The target was a cupin protein with this sequence: MCDASGTATGTVQIENARTRVTEWRFKKRGDNTGWHRHDYDYVVVPLFDGALQIKLPGGEEITAQLQNGVPYFREFGVEHDVLSANDFECAFVEIEFLDKAR

The starting binder was an antibody Fv: VH: EVQLVQSGAEVKKPGASVKVSCKASGYTSTDYEIHWVRQAPGQGLEWIGGINLETGPPVYRRKFQGRVTMTADTSTSTVYMELSSLRSEDTAVYYCARAYRLRYLGVWGQGTLVTVSS VL: DVQVTQSPSSLSASVGDRVTITCRSSQSLSPDVLKLRLSWYLHKPGKAPQLLIYEGDKLHSGVPDRFSGSGSGTDFTLTISSLQPEDFATYYCMQVLDEMFTFGQGTKVEIK

Co-folded model of the target and the binder:
Amino acid sequence: MCDASGTATGTVQIENARTRVTEWRFKKRGDNTGWHRHDYDYVVVPLFDGALQIKLPGGEEITAQLQNGVPYFREFGVEHDVLSANDFECAFVEIEFLDKAR
Amino acid sequence: EVQLVQSGAEVKKPGASVKVSCKASGYTSTDYEIHWVRQAPGQGLEWIGGINLETGPPVYRRKFQGRVTMTADTSTSTVYMELSSLRSEDTAVYYCARAYRLRYLGVWGQGTLVTVSS
Amino acid sequence: DVQVTQSPSSLSASVGDRVTITCRSSQSLSPDVLKLRLSWYLHKPGKAPQLLIYEGDKLHSGVPDRFSGSGSGTDFTLTISSLQPEDFATYYCMQVLDEMFTFGQGTKVEIK
């Protein structure tokens, strides 16, 4: 069963015609974004060294190992729920490119 | 022309670890990932995980989390996959492959046979 | 559980036959997203897998044009228009979801 919303905090920091910047903050292990689909290409900038657990369609899961300040890029169409796998408060910044819907 | 060359076959006992290397040559692009896929005898292809050679996080299928570590040495264009706590079920040919835009696996290494037997 | 289902699991054919293999994703994602991340591979024992078709219907460089891919929605097809002796192999479709690469179970094409 998909959650309608997650327990992590998403805070939109910048939004204009071309870009939306959101900070996602997780207070404890297991806090999550909630199930969502990315309609735009995006970059993630981690603000921590640690791990995220990512739930995928059909019940599969993967684990990503992140480094503070080392960004990554993903194309649109990703659909997942993202959870903290850390025993400390952590966050990342998500930068979406809004120049067109994909 | 891009090629992926893997280290040679390994024979291991249960409980040991194995580290397989995958060296990229002829490669001039920086925005690709190296992924690992295995095939056990009589089985199909099974994805293990992946790592970006330049940036981005290592990602593992949950089944292997805790037993697999993927690392990269950008100075030698080499990726390593280490699988620990080996069992007989881990006997397989292990392939590295380069993913393009997380869409398909265009270039494959020759494979590394890992045999786990008591 | 996420499934990528190939059909048939095996088939017998003669040189010159037209062969079709189907691949179905159990996902409910946008058809365009699924197609862009769907690919087909040929695999022979002792050899590395080879990419044949990427992004649902695009022929990889160096692959003979007797191979073609098609599909819409969740259903995709690999077609070999006239089977050649070198085409006896196992074929896999593969679907990428997020960062996970999921292979179908394989279709073994054998000489009749």

The site lay along the target's strand from Glu60 to Leu66, with neighboring stretches around Leu56 and from Arg74 to His80. The VH chain paired with that strand through backbone hydrogen bonds and reached Glu75 with CDR-H3, while CDR-L3 of the VL chain covered the hydrophobic Leu56 and Ile62.

Binder residues are marked VH or VL, and unmarked residues belong to the target. Numbering is sequential along each chain and follows no antibody scheme. All structures and effects on binding were computational predictions, not experimental measurements. Each trial was compared with the reference, the best design up to that point.

## Trial 1: VL Met100

The edit was VL methionine 100 to leucine, in CDR-L3. The methionine lay against the target's Leu56, Glu60 and Ile62. The calculation strongly disfavored the edit, and the starting design stayed the reference. The variant could not be placed reliably on the target, so its contacts were unknown. Leucine is also hydrophobic, but its shorter, branched side chain may have fitted poorly.

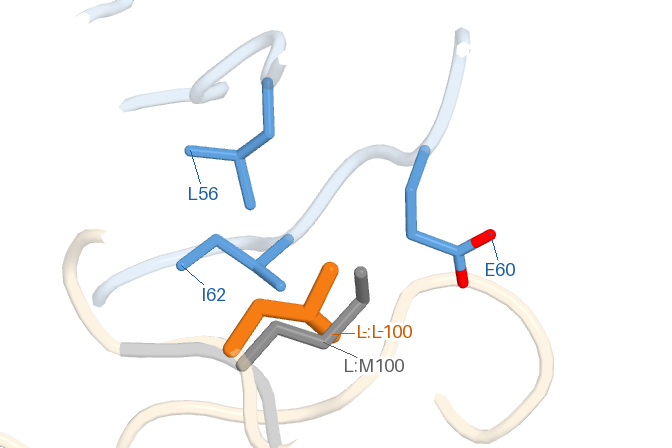
VL methionine 100 to leucine, with the old side chain in gray, the new one in orange, and the target's Leu56, Glu60 and Ile62 in blue. The close-ups each come from a single predicted structure, whose polar contacts are dashed; the discussion ignores those that don't recur across predictions.

## Trial 2: VL Glu99

Next came VL glutamate 99 to glutamine, also in CDR-L3. The glutamate touched Ile62 and formed a salt bridge with Arg74. The modelled interface improved, and this design became the reference. The glutamine rested against Arg74 and hydrogen-bonded to it. Elsewhere, VL Gln3 met Gly58 and Glu60, and VL Ser28 gained a hydrogen bond to Glu79. A neutral amide may have satisfied the arginine while costing less to remove from water than a charged group.

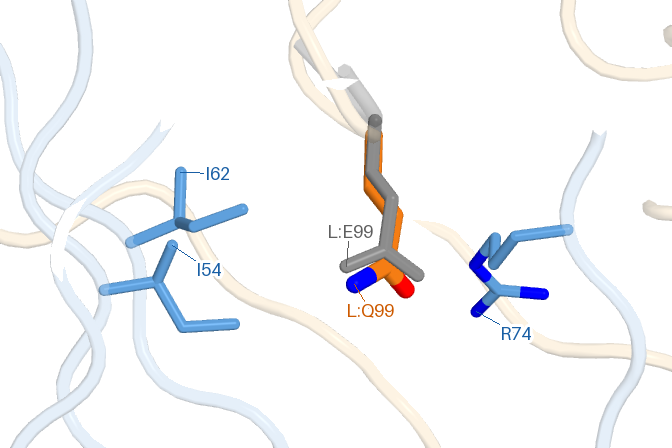
VL glutamate 99 to glutamine, beside the target's Ile54, Ile62 and Arg74.

## Trial 3: VL Met100 beside glutamine

VL methionine 100 to leucine was tried on the new reference, where the methionine still touched Leu56, Glu60 and Ile62. It was predicted to be very harmful and was dropped. Leucine reached Leu56 and Glu60 but missed Ile62, suggesting that methionine's length mattered. Other contacts also disappeared, including a salt bridge from VL Arg37 to Glu75.

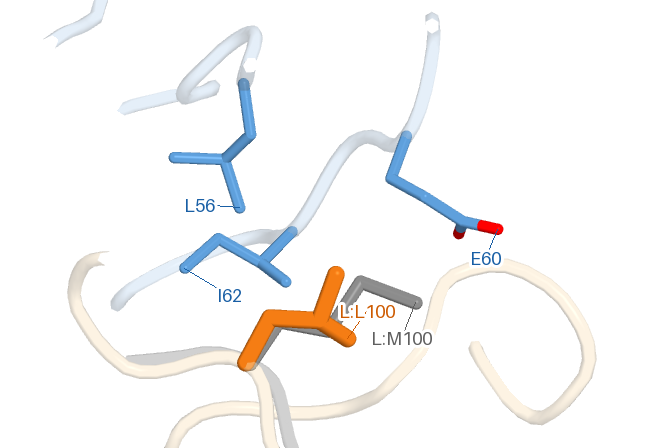
VL methionine 100 to leucine, with the target's Leu56, Glu60 and Ile62.

## Trial 4: VL Asp32

VL aspartate 32 to glutamate lengthened a CDR-L1 residue that had no persistent contact with the target. The edit was predicted to be harmless but no gain, and the reference stood. The glutamate found no partner either, which probably explained the tolerance. The hydrogen bond from VL Ser28 to Glu79 was lost at no evident cost.

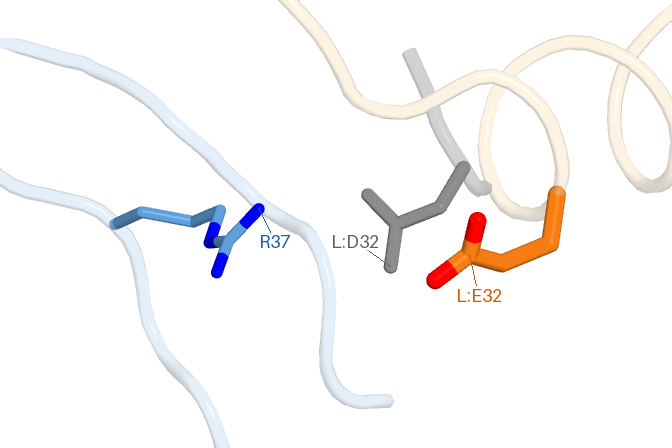
VL aspartate 32 to glutamate, shown with the target's Arg37.

## Trial 5: VL Ser28

VL serine 28 to asparagine replaced the CDR-L1 residue that hydrogen-bonded to Glu79. The calculation was essentially indifferent, and the edit was not kept. Asparagine made no lasting contact, while VL Gln27 settled against Pro57. As in the previous trial, the bond to Glu79 seemed dispensable.

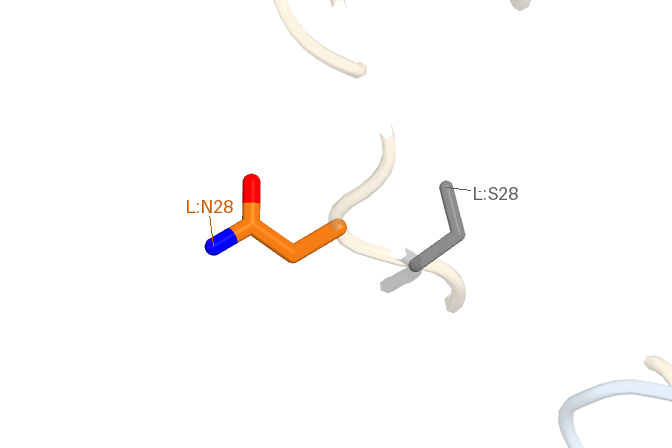
VL serine 28 to asparagine, with the old binder overlaid on the new pose and no target residue near enough to draw.

## Trial 6: VH Val59 and VH Arg101

This trial combined VH valine 59 to methionine, in CDR-H2, with VH arginine 101 to threonine, in CDR-H3. The valine sat against Ile62, and the arginine formed a salt bridge with Glu75. The modelled interface deteriorated sharply, and both edits were discarded.

The methionine touched Ala64 instead, and the threonine only grazed Glu75. VL Met100 also lost Ile62, although VL Gln99 picked it up and VH Glu33 gained a salt bridge to Arg74. Disturbed packing, the missing positive charge or both could have been responsible.

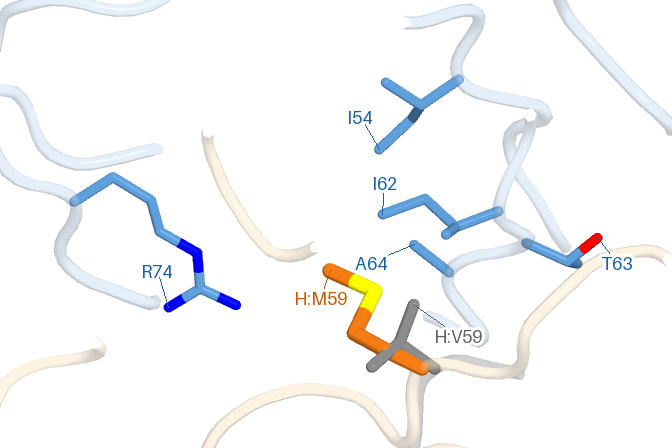
VH valine 59 to methionine, among the target's Ile54, Ile62, Thr63, Ala64 and Arg74.

## Trial 7: VH Pro57

VH proline 57 to asparagine altered CDR-H2 where it leaned on Gln65 and Leu66. The calculation favored the edit, and it joined VL Gln99 in the reference. The asparagine hydrogen-bonded to Gln67, and nearby VH Thr55 gained a backbone hydrogen bond to Gln67 and a contact with Val70. Replacing the rigid ring with a small amide probably helped CDR-H2 engage this target loop. That apparently outweighed the loss of the VL Gln3 contact with Gly58 and the VL Arg37 salt bridge to Glu75.

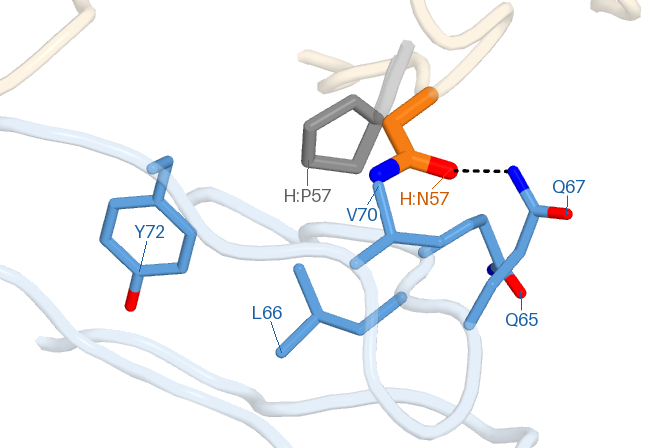
VH proline 57 to asparagine, near the target's Gln65, Leu66, Gln67, Val70 and Tyr72.

## Trial 8: VH Leu102

VH leucine 102 to glutamine put a polar group where CDR-H3 rested on Arg74. It was predicted to be harmful, so the leucine stayed. Glutamine hardly reached Arg74, although VL Arg37 regained its salt bridge to Glu75. Arginine offers a hydrocarbon stem and a flat face as well as a charge, and leucine probably covered such surfaces better.

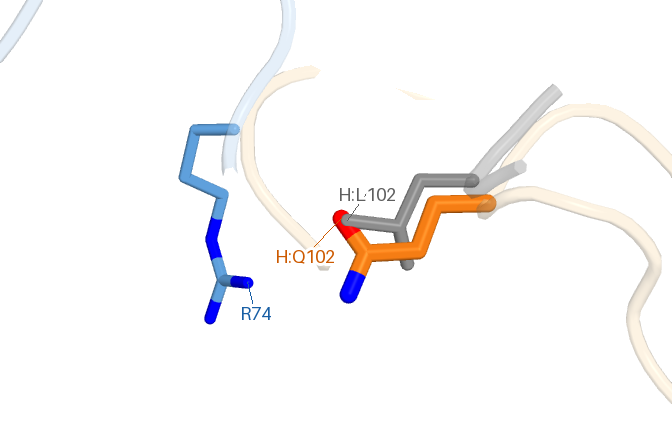
VH leucine 102 to glutamine, next to the target's Arg74.

## Trial 9: VH Arg103 and VL Asp98

VH arginine 103 to glutamate was paired with VL aspartate 98 to glycine. The CDR-H3 arginine formed a salt bridge with Glu75, while the CDR-L3 aspartate touched Leu56 and Val78 and hydrogen-bonded to His80. The pair was heavily disfavored by the calculation and was rejected. No dependable model of the complex emerged. Repulsion from Glu75 and removal of the aspartate side chain were both plausible causes, and the trial could not separate them.

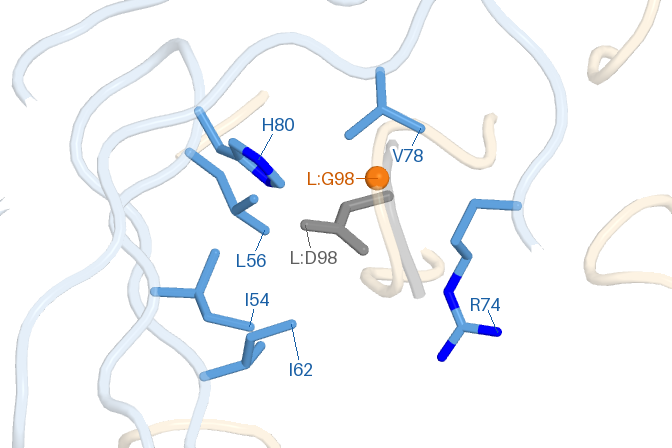
VL aspartate 98 to glycine, overlaid on the reference pose, with target residues including Leu56, Val78 and His80.

## Trial 10: VH Leu102 revisited

VH leucine 102 to glycine removed the side chain that lay against Arg74. The modelled interface deteriorated, and the reference was unchanged. Glycine held no regular contact with the target. VH Asn57 now touched Gln65 and VL Asp98 formed a salt bridge with Arg74, but these did not compensate. Together with the glutamine result, this pointed to a need for nonpolar bulk here.

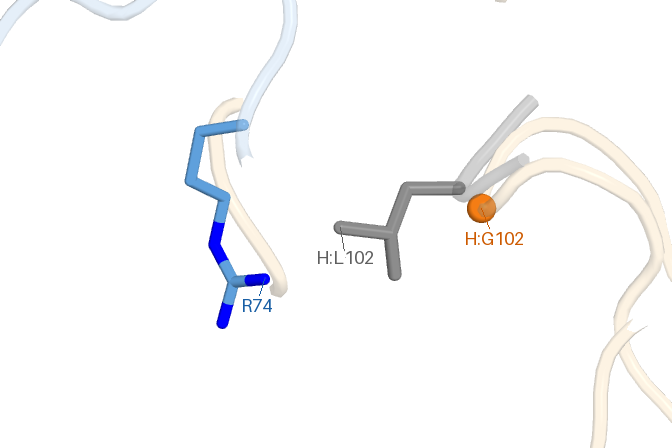
VH leucine 102 to glycine, with the target's Arg74.

## Trial 11: VH Arg101 and VH Arg103

VH arginine 101 to glycine and VH arginine 103 to aspartate replaced both CDR-H3 salt-bridge partners of Glu75. The combination was predicted to be very harmful and was not carried forward. The glycine lost touch with the target, and the aspartate put its negative charge close to Glu75. Trading attraction for repulsion was a likely cause, though neither edit was tested alone. Salt bridges gained from VL Arg37 to Glu75 and from VL Asp98 to Arg74 did not rescue the design.

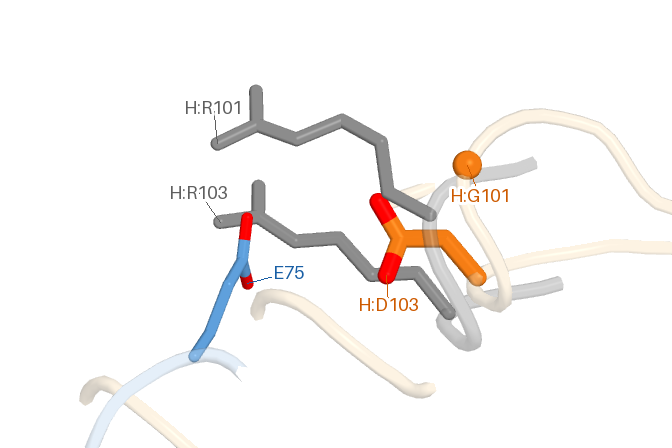
VH arginine 101 to glycine and VH arginine 103 to aspartate, around the target's Glu75.

## Trial 12: VH Asn57

VH asparagine 57 to histidine placed a ring where the amide hydrogen-bonded to Gln67. The calculation strongly disfavored it, and asparagine was retained. The variant's placement was too uncertain for contacts to explain the result. Histidine can also form hydrogen bonds, so its size or geometry may have been the obstacle.

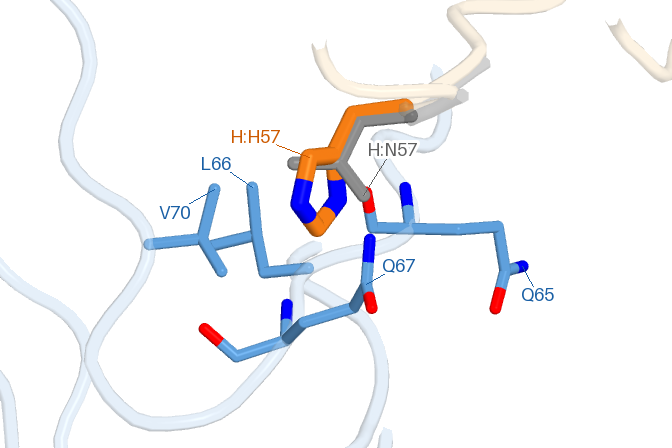
VH asparagine 57 to histidine, overlaid on the reference pose, with the target's Gln65, Leu66, Gln67 and Val70.

## Trial 13: VH Asn57 and VL Met100

VH asparagine 57 to alanine came with VL methionine 100 to leucine. The asparagine bonded to Gln67, and the methionine spanned Leu56, Glu60 and Ile62. The modelled interface deteriorated greatly, and neither edit was kept. No trustworthy pose was found. The leucine had been very damaging by itself in earlier references, so this trial said little about the alanine.

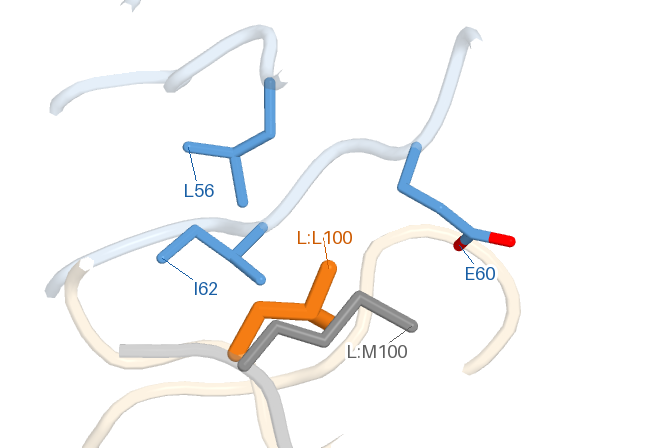
VL methionine 100 to leucine, beside the target's Leu56, Glu60 and Ile62.

## Trial 14: VL Ser28 revisited

VL serine 28 to arginine changed a residue that by now only brushed Glu79. The predicted effect was neutral, and the serine remained. Despite its complementary charge, arginine formed no stable contact with Glu79, so this position probably contributed little. VL Asp1 no longer sat near the like-charged Glu60, with no apparent benefit.

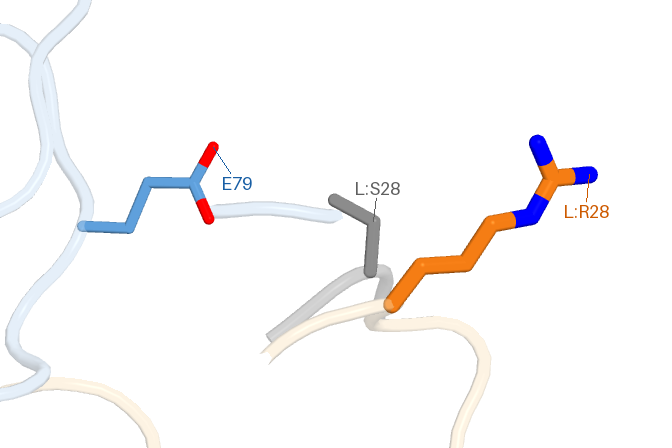
VL serine 28 to arginine, with the target's Glu79.

## Trial 15: VH Arg103 and VL Asp98 revisited

The edits were VH arginine 103 to asparagine and VL aspartate 98 to proline. The arginine paired with Glu75, and the aspartate contacted Leu56, Val78 and His80. Together they were predicted to be severely harmful, and the reference held. The complex could not be modelled with confidence. No charge was reversed this time, so losing the original contacts may have been enough, although proline could also have distorted CDR-L3.

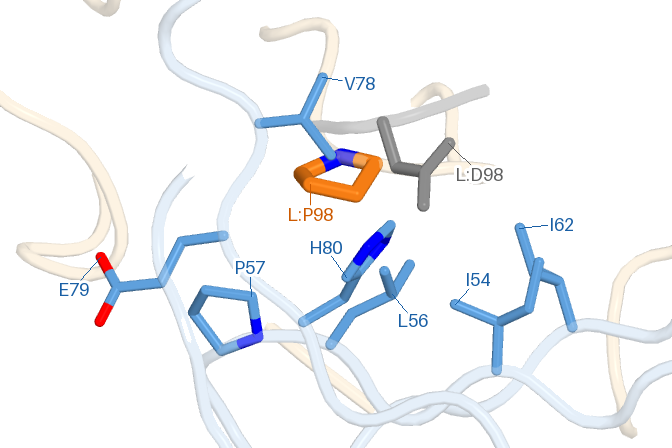
VL aspartate 98 to proline, overlaid on the reference pose, with target residues including Leu56, Pro57, Val78 and His80.

## Trial 16: VL Gln99

VL glutamine 99 to phenylalanine replaced the amide that lay against Arg74 and hydrogen-bonded to it. The edit was disfavored by the calculation and set aside. The ring touched Ile54, Ile62, Tyr72 and Arg74, and VL Asp98 gained a salt bridge to Arg74, but the glutamine's hydrogen bond was gone. Broader packing was apparently worth less here than a neutral polar partner for the arginine, a reading that also fitted glutamine's advantage over glutamate.

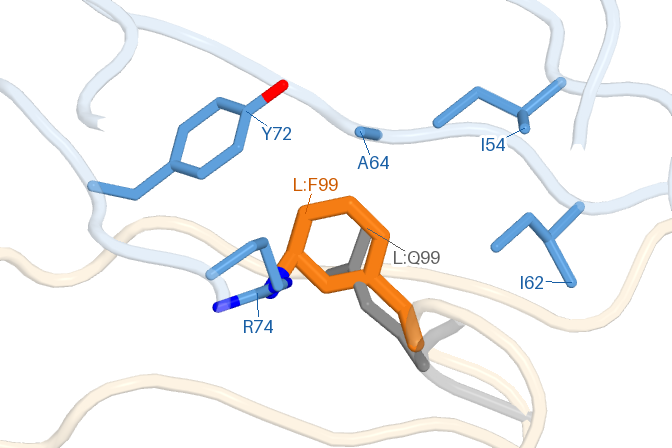
VL glutamine 99 to phenylalanine, among the target's Ile54, Ile62, Ala64, Tyr72 and Arg74.

## Trial 17: VH Pro58 and VL Gly56

VH proline 58 to serine, in CDR-H2, was combined with VL glycine 56 to alanine, in CDR-L2. The proline touched Gln65 and shared a backbone hydrogen bond with it, while the glycine had no consistent target contact. The pair was predicted to be helpful, and both edits entered the reference.

Serine kept the backbone bond, and alanine stayed out of contact. VH Asn57 gained packing against Leu66 and a hydrogen bond to the Gln67 backbone, and VH Tyr60 came against Gln65. A less constrained CDR-H2 may have settled better along the strand, but neither edit was isolated, so the credit could not be assigned.

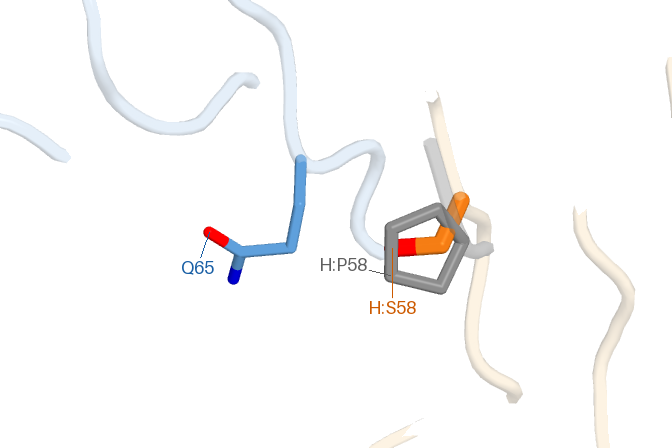
VH proline 58 to serine, beside the target's Gln65.

## The resulting design

The design from trial 17 was the best overall. It carried VL glutamate 99 to glutamine, VH proline 57 to asparagine, VH proline 58 to serine and VL glycine 56 to alanine. The calculation favored it strongly over the start and modelled its interface with confidence.

Its sequence was: VH: EVQLVQSGAEVKKPGASVKVSCKASGYTSTDYEIHWVRQAPGQGLEWIGGINLETGNSVYRRKFQGRVTMTADTSTSTVYMELSSLRSEDTAVYYCARAYRLRYLGVWGQGTLVTVSS VL: DVQVTQSPSSLSASVGDRVTITCRSSQSLSPDVLKLRLSWYLHKPGKAPQLLIYEADKLHSGVPDRFSGSGSGTDFTLTISSLQPEDFATYYCMQVLDQMFTFGQGTKVEIK

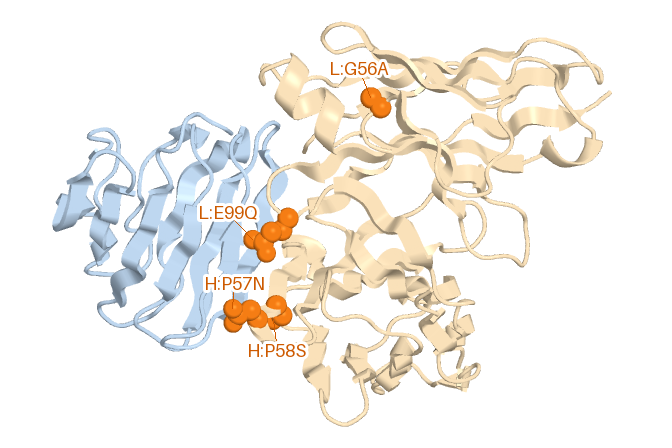
The whole final complex, with the target in pale blue, the binder in pale orange, and side chains that differ from the start as orange spheres.

## What this target wants from a binder

The predictions favored a binder that followed the target's strand with backbone hydrogen bonds, from VH Ser58, VH Tyr60 and VH Arg62 to Gln65, Thr63 and Glu61, and reached Gln67 with a small amide at VH 57. Over Leu56 and Ile62, they preferred the long, flexible methionine at VL 100. Arg74 was best served by a neutral hydrogen-bonding side chain at VL 99 and a nonpolar one at VH 102.

They also supported keeping arginines at VH 101 and VH 103 opposite Glu75, valine at VH 59 against Ile62, and aspartate at VL 98 by His80, although that evidence came only from paired edits. The substitutions tried at VL 28 and VL 32 made little difference.

The calculation argued against leucine at VL 100, histidine at VH 57, phenylalanine or a return to glutamate at VL 99, a polar or absent side chain at VH 102, and probably any negative charge facing Glu75.